The target is late endosomal/lysosomal adaptor and MAPK and MTOR activator 5, from Filarioidea. Its site combines one face of a helix with neighboring strands, forming a largely hydrophobic patch edged by charged residues.

Target sequence: MESQLEKLADEMVTKEQVKGVLCADESGLNVCSRGTLSNAAGDAAVNLLKLASNLEPSLPMSSIVIELTGIDGSALYMTKEGALTTAVHRIDRKSRDFD

The starting binder is an antibody Fv: VH: QVQLVQSGAEVKKPGSSVKVSCKASGGTFSKHAINWVRQAPGQGLEWMGGILAIDDTTNYAQKFQGRVTITADKSTSTAYMELSSLRSEDTAVYYCARHLGKSPGFAGTIGVWGQGTTVTVSS VL: QSVLTQPPSASGTPGQRVTISCSGSSSNIVGLDVNWYQQLPGTAPKLLIYDNYERLSGVPDRFSGSKSGTSASLAISGLQSEDEADYYCAAFDYFRIASVFGGGIKLTVL

Backbone model:
Amino acid sequence: MESQLEKLADEMVTKEQVKGVLCADESGLNVCSRGTLSNAAGDAAVNLLKLASNLEPSLPMSSIVIELTGIDGSALYMTKEGALTTAVHRIDRKSRDFD
Amino acid sequence: QVQLVQSGAEVKKPGSSVKVSCKASGGTFSKHAINWVRQAPGQGLEWMGGILAIDDTTNYAQKFQGRVTITADKSTSTAYMELSSLRSEDTAVYYCARHLGKSPGFAGTIGVWGQGTTVTVSS
Amino acid sequence: QSVLTQPPSASGTPGQRVTISCSGSSSNIVGLDVNWYQQLPGTAPKLLIYDNYERLSGVPDRFSGSKSGTSASLAISGLQSEDEADYYCAAFDYFRIASVFGGGIKLTVL
Repeated sequence: MESQLEKLADEMVTKEQVKGVLCADESGLNVCSRGTLSNAAGDAAVNLLKLASNLEPSLPMSSIVIELTGIDGSALYMTKEGALTTAVHRIDRKSRDFD
Repeated sequence: QVQLVQSGAEVKKPGSSVKVSCKASGGTFSKHAINWVRQAPGQGLEWMGGILAIDDTTNYAQKFQGRVTITADKSTSTAYMELSSLRSEDTAVYYCARHLGKSPGFAGTIGVWGQGTTVTVSS
Repeated sequence: QSVLTQPPSASGTPGQRVTISCSGSSSNIVGLDVNWYQQLPGTAPKLLIYDNYERLSGVPDRFSGSKSGTSASLAISGLQSEDEADYYCAAFDYFRIASVFGGGIKLTVL
């Protein structure tokens, strides 16, 4: 599991639009991280998702997506599935060059 | 430019095994993932697993764990998928497919497809 | 049941714009990129769109991809008879540690 998540993280950050990735366990300990997201971001992501679940306790945790958008066009997506919390920091371009 | 050429159609009895080959020509796969995807008649695409040719790391879909074995021979640029304990529901077209780019893992874009190998399992 | 959900069919007339949908979840479409495949009868799938909206070289610009939340879409403008095919979405799923496909959608051009 952990080596597969590290390979996933390595692969994601090879893409220009992906600036950082993180995967954390239930306690907020960093399983892996790459790019702009530091080891400390895991604890923050887990806590933000816990707080978000309190807004509507009837929603399962896996149905919650936290999207933080920056004025520079970047976004941070935080999700939880099973015991894994993930954060993906990405910047989508407004125009595309398909060469 | 790279083409994936698969071995020919097979007719198998229930309980037997099949081994399908996938040879890269006009390119290499030594730093690529090779995936295996099947399609039963009238059904959709189903990912079975893959191999990272650089170090032979494999990743299998849960459904096929224990029945599928994926290997690669870098010297011949050939990947193999062996499916054991065949049942009639394993009748399908089996595709190999390579990632577009070199990749350290299995999450890359599946981009280059072989022609498919029809495997028929009947008594 | 497929991990990514697509309607079983769609139809349009030549010149129309059609949109083909794909529904996923937090463990795939939200943080991971979506690819789109066209499959003509009797042939292997062919990559059209990768990384949500990037057209592969040689794919007409009337094909476009988009993503919002847990859903992705493939749009085809100026529909042509040769666009009649099955269309699949695909993504990697970080919980299953697996590539996942939609069930496919048969597009009929009337």

Numbering is sequential along each chain, and residues without a heavy-chain or light-chain label belong to the target. All structures and outcomes are computed, not measured, and reflect how a prediction rates each variant's interface.

At the start, the heavy chain's third binding loop, CDR-H3, hydrogen bonds to target E11. The light chain spans helix and strands, and its aspartates form salt bridges with target K15 and R90.

Round 1 makes the light-chain swap Y94F in CDR-L3, where the tyrosine hydrogen bonds to T79 and lies against E81, L84 and T86. The variant likely ranks below the start, which remains the working design. No reliable pose emerges, but since phenylalanine lacks only the hydroxyl, the bond to T79 may matter in this arrangement.

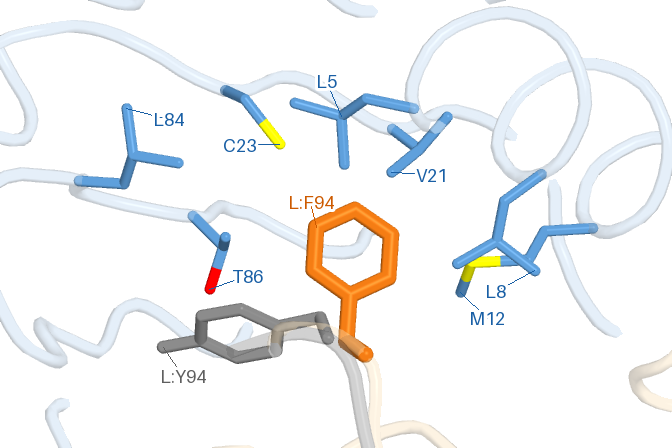
Light-chain Y94F is shown with the old side chain in gray, the new one in orange and target residues, including L8, M12 and T86, in blue. In every panel, a dashed line is a polar contact in that particular model; the text counts only contacts that most of the models share.

Round 2 combines heavy-chain T57I with light-chain L32F and Y94W. The threonine grazes K7, the leucine rests on M12, and the tyrosine bonds to T79. Together the swaps greatly weaken predicted affinity and are dropped. The binder cannot be placed with confidence. Two larger side chains may crowd the interface, though no single swap can be blamed.

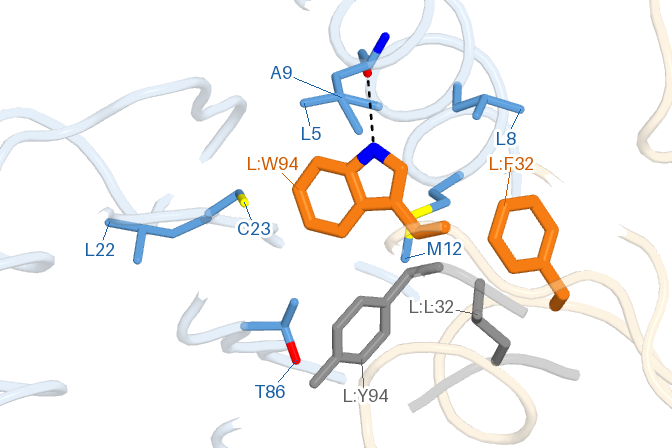
Light-chain Y94W and L32F appear with target residues including L5, L8, M12 and C23.

Round 3 tries heavy-chain T57N alone, replacing the CDR-H2 threonine that brushes K7. The binder is now expected to bind less readily, so threonine stays. The asparagine finds no lasting partner, and the pose shifts: heavy-chain T28 reaches D99, while CDR-H3 loses contacts with D10 and E11. The cost may be indirect, through a looser hold on the helix.

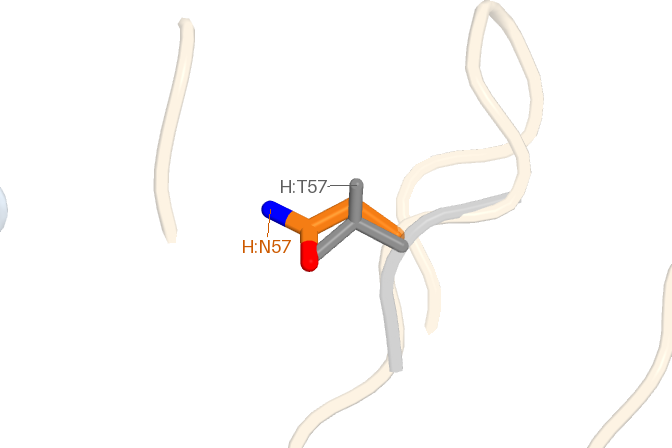
Heavy-chain T57N is shown with the old binder laid onto the new pose and no target residue near enough to draw.

Round 4 makes light-chain Y53D in CDR-L2, where the tyrosine leans on D92 and hydrogen bonds to it. The swap renders the modelled binder far less sticky and is set aside. There is no dependable pose to inspect, but aspartate removes the ring and would put a negative charge beside another, a plausible source of repulsion.

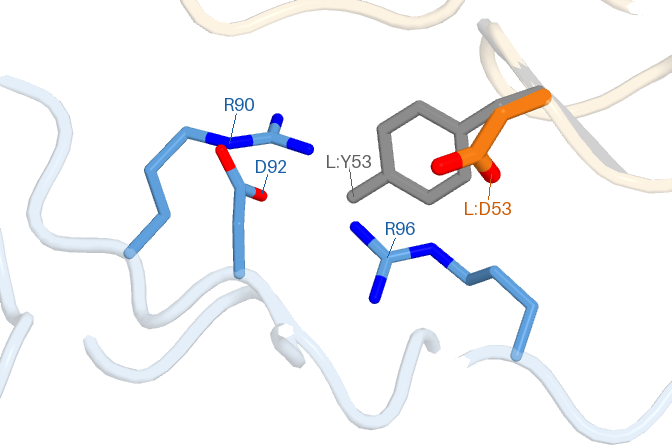
Light-chain Y53D is laid onto the earlier pose beside target R90, D92 and R96.

Round 5 joins light-chain Y53D to heavy-chain K102A and G105W in CDR-H3. The tyrosine contacts D92, the lysine has no regular partner, and the glycine just reaches E11. The variant is predicted to be a far worse binder than the working design and is discarded. Its placement is uncertain. Light-chain Y53D could account for the loss by itself, so little can be said about the other swaps.

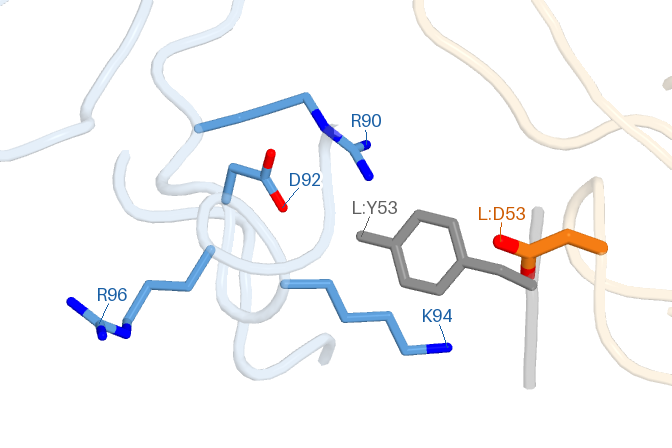
Light-chain Y53D appears with target R90, D92, K94 and R96.

Round 6 makes light-chain G31F in CDR-L1, where the glycine only skims M12, V88 and R90. Computed affinity increases, and this becomes the working design. The ring settles against M12, V21, T86, A87 and V88. It probably fills a hydrophobic space between helix and strands, outweighing contacts lost elsewhere with D10, S62 and Y77.

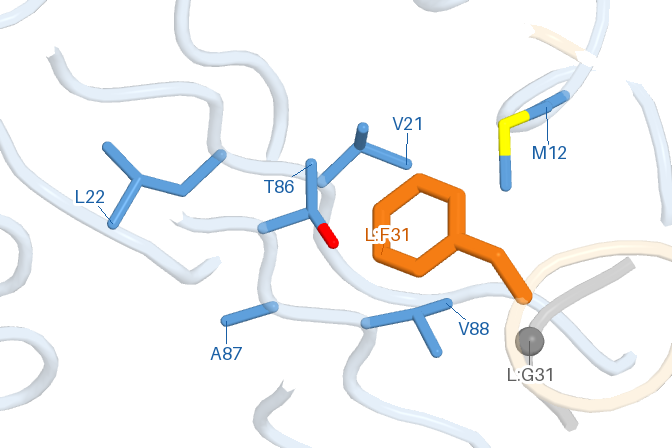
Light-chain G31F is shown among target M12, V21, L22, T86, A87 and V88.

Round 7 tries light-chain S27G in the same loop, removing a side chain that touches E81. The binder likely ranks far above the working design and replaces it. Glycine makes no persistent contact, but the pose moves. Light-chain V30 and F31 now meet Y77, and heavy-chain A107 presses against E11. Meanwhile, light-chain V30 leaves V65 and T79, and light-chain S26 loses its bond to E81. Glycine allows backbone angles that other residues resist, so it may let the loop seat better.

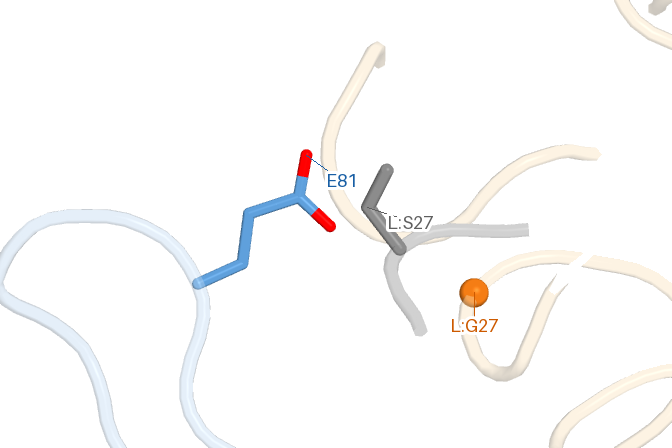
Light-chain S27G is shown beside target E81.

Round 8 makes heavy-chain A53P, at a CDR-H2 position with no stable target contact. This leaves predicted affinity about as it is, and the working design keeps alanine. Proline also stays clear of the target, and the loop seems to tolerate its stiffer backbone.

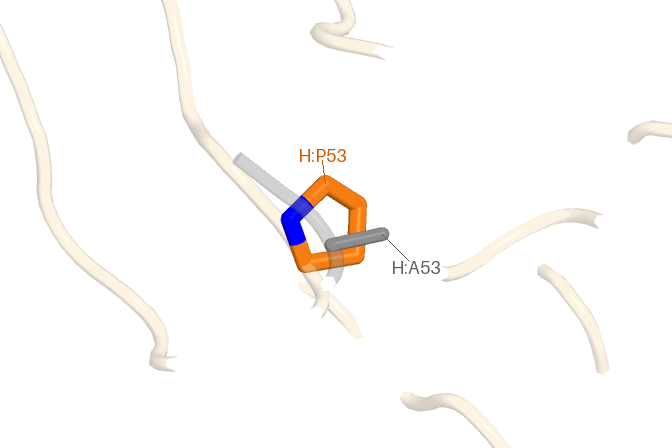
Heavy-chain A53P is shown with no target residue close enough to draw.

Round 9 makes light-chain F95K, replacing a CDR-L3 ring that lies across T79, E81 and T86. The binder is expected to bind much less readily, so the ring stays. Lysine forms a salt bridge with E81 but leaves both threonines, and a shift in pose undoes the Y77 packing gained in round 7. A charge pair, which must compete with water, apparently cannot replace the ring's broad contact.

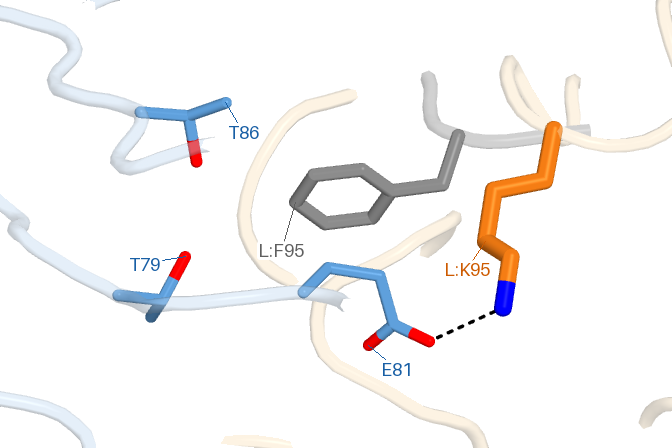
Light-chain F95K appears with target T79, E81 and T86.

Round 10 combines light-chain Y53D, Y94F and F95R. In the current pose, the first tyrosine touches R93, the second sits among L5, L8, M12 and T86, and the phenylalanine covers T79, E81 and T86. The swaps make the modelled binder much less sticky, and none is kept. As the pose shifts, the aspartate is left without a partner, the new phenylalanine holds only L8 and M12, and arginine pairs with E81. This resembles the trade of packing for charge in round 9, although the three effects cannot be separated.

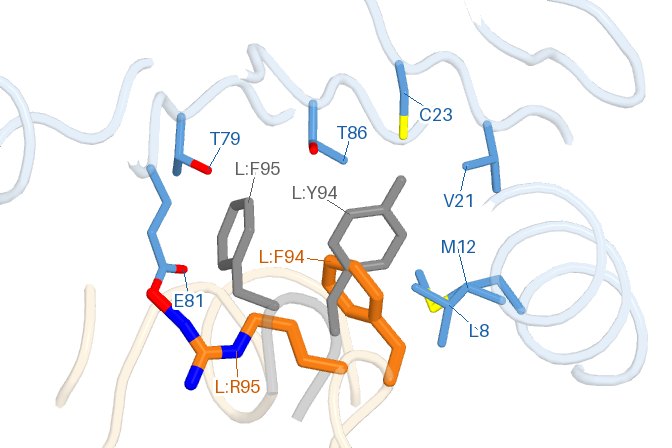
Light-chain Y94F and F95R appear with target residues including L8, M12, T79 and E81.

Round 11 tries light-chain F31Q. The ring now rests on Y77, T79, T86 and V88, and the residue's backbone hydrogen bonds to R90. The variant is predicted to be a far worse binder than the working design, which stands. Glutamine makes only glancing contact with T79, V88 and R90, suggesting that a flexible polar side chain covers these strands poorly.

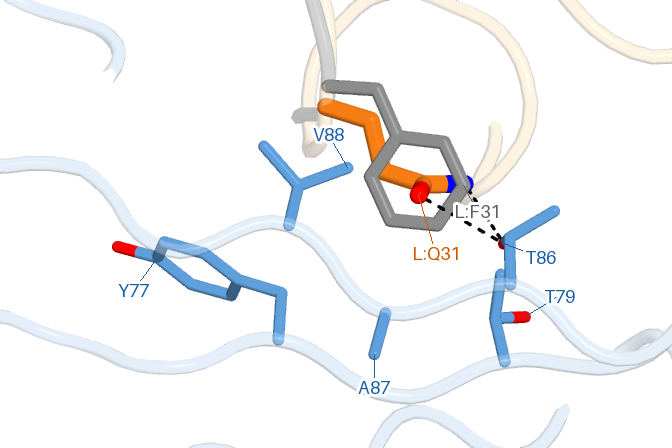
Light-chain F31Q is shown against target Y77, T79, T86, A87 and V88.

Round 12 makes light-chain Y94I, replacing the ring among L5, L8, M12 and T86. Computed affinity falls sharply, and tyrosine is retained. Isoleucine reaches only L8 and M12. Nearby, light-chain L32 gains contact with K15, while light-chain D33 loses its salt bridge to that lysine. Being hydrophobic seems insufficient here, perhaps because the branched side chain lacks a ring's reach.

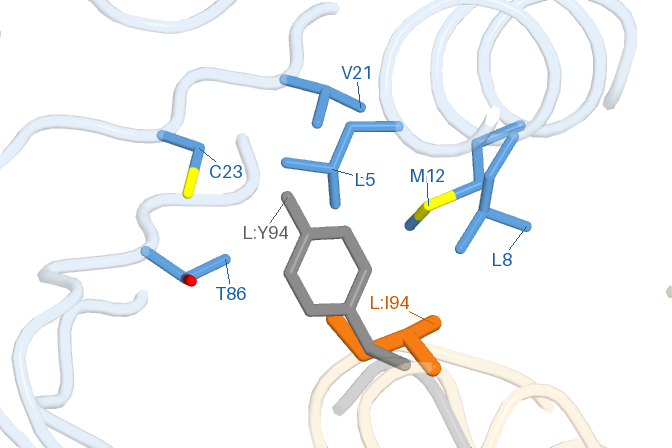
Light-chain Y94I appears with target L5, L8, M12, V21, C23 and T86.

Round 13 combines heavy-chain G105N with light-chain Y94F and I97V. The glycine grazes E11, the tyrosine contacts L5, L8, M12 and T86, and the isoleucine touches Q4 and L5. The binder likely ranks far below the working design and is dropped. Asparagine touches E11 and hydrogen bonds to T14, phenylalanine adds C23, and valine moves to L8. However, heavy-chain A107 and G108 lose their backbone bonds to E11. That loss may explain the result, though it cannot be assigned to one swap.

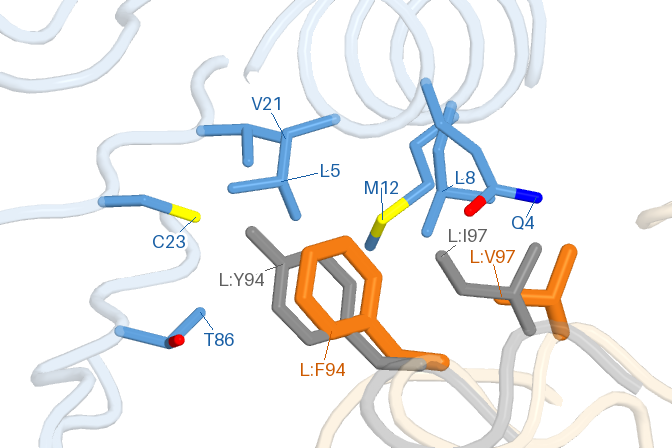
Light-chain Y94F and I97V appear with target residues including Q4, L5, L8 and M12.

Round 14 brings together heavy-chain G105R and A107V with light-chain F31R. The glycine skims E11, the alanine touches it and bonds to it through the backbone, and the ring covers the strands around Y77 and V88. The set greatly weakens predicted affinity and is not kept. No trustworthy pose results. Putting a charge in the ring's place could be costly, as could crowding near E11, but neither is tested alone.

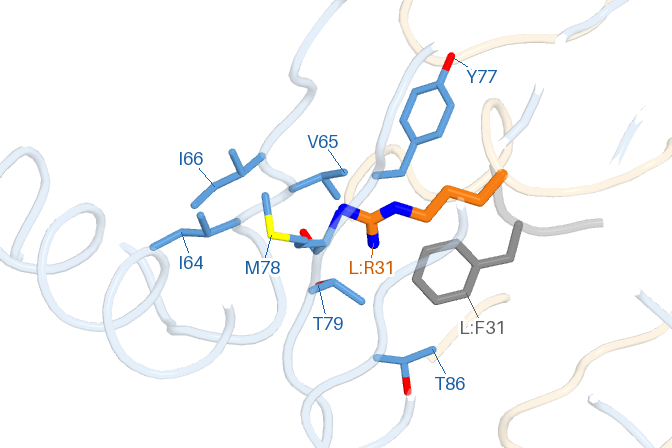
Light-chain F31R is laid onto the earlier pose near target residues including V65, Y77, T79 and T86.

Round 15 combines heavy-chain A53P with light-chain S26I and Y94F. The alanine has no regular partner, the serine touches T79, and the tyrosine sits among L5, L8, M12 and T86. The binder is expected to bind more readily and becomes the working design. Proline stays off the target, isoleucine spans V65 and T79, and phenylalanine adds V21 and C23 to the tyrosine's contacts. Light-chain F95 also reaches L84.

Broader hydrophobic packing is a plausible reason, though the credit belongs to the set. Unlike in round 1, the replaced tyrosine has no hydrogen bond to T79, so its hydroxyl may now be dispensable.

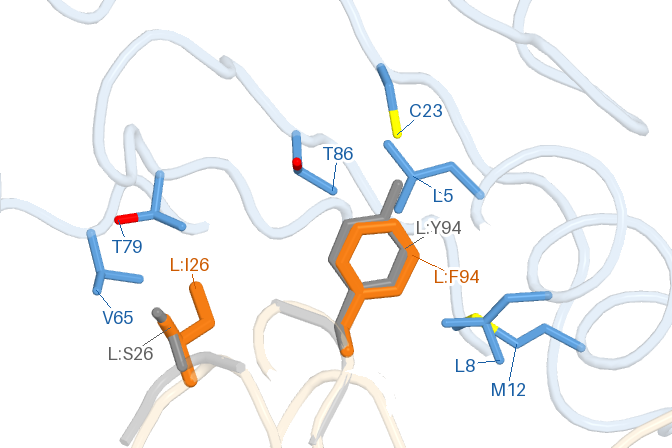
Light-chain Y94F and S26I appear with target residues including L8, M12, C23, V65 and T79.

The best design overall carries heavy-chain A53P and light-chain S26I, S27G, G31F and Y94F. It is predicted to bind far better than the start, with a confidently modelled interface.

Its sequence: VH: QVQLVQSGAEVKKPGSSVKVSCKASGGTFSKHAINWVRQAPGQGLEWMGGILPIDDTTNYAQKFQGRVTITADKSTSTAYMELSSLRSEDTAVYYCARHLGKSPGFAGTIGVWGQGTTVTVSS VL: QSVLTQPPSASGTPGQRVTISCSGSIGNIVFLDVNWYQQLPGTAPKLLIYDNYERLSGVPDRFSGSKSGTSASLAISGLQSEDEADYYCAAFDFFRIASVFGGGIKLTVL

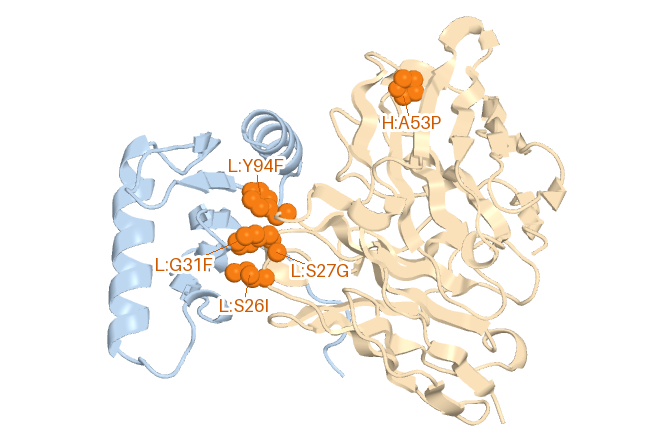
The whole complex shows the target in pale blue, the binder in pale orange and the side chains that differ from the start as orange spheres.

Against this target, the predictions favor aromatic rings at light-chain positions 31, 94 and 95. The first covers the strands at Y77 and V88, the second fits between helix and strands at L8, M12 and V21, and the third lies across T79, E81 and T86. They also favor glycine at light-chain position 27 and, in combination, isoleucine at light-chain position 26. Around this core, the best model keeps CDR-H3 backbone hydrogen bonds to E11, salt bridges from light-chain D33 to K15 and R90, and another from light-chain D51 to K15.

The predictions disfavor trading those rings for polar, charged or shorter side chains, even when a salt bridge results. They also argue against aspartate at light-chain position 53 and changes that loosen the hold on E11. At light-chain position 94, the choice between tyrosine and phenylalanine appears to depend on the pose and the accompanying swaps.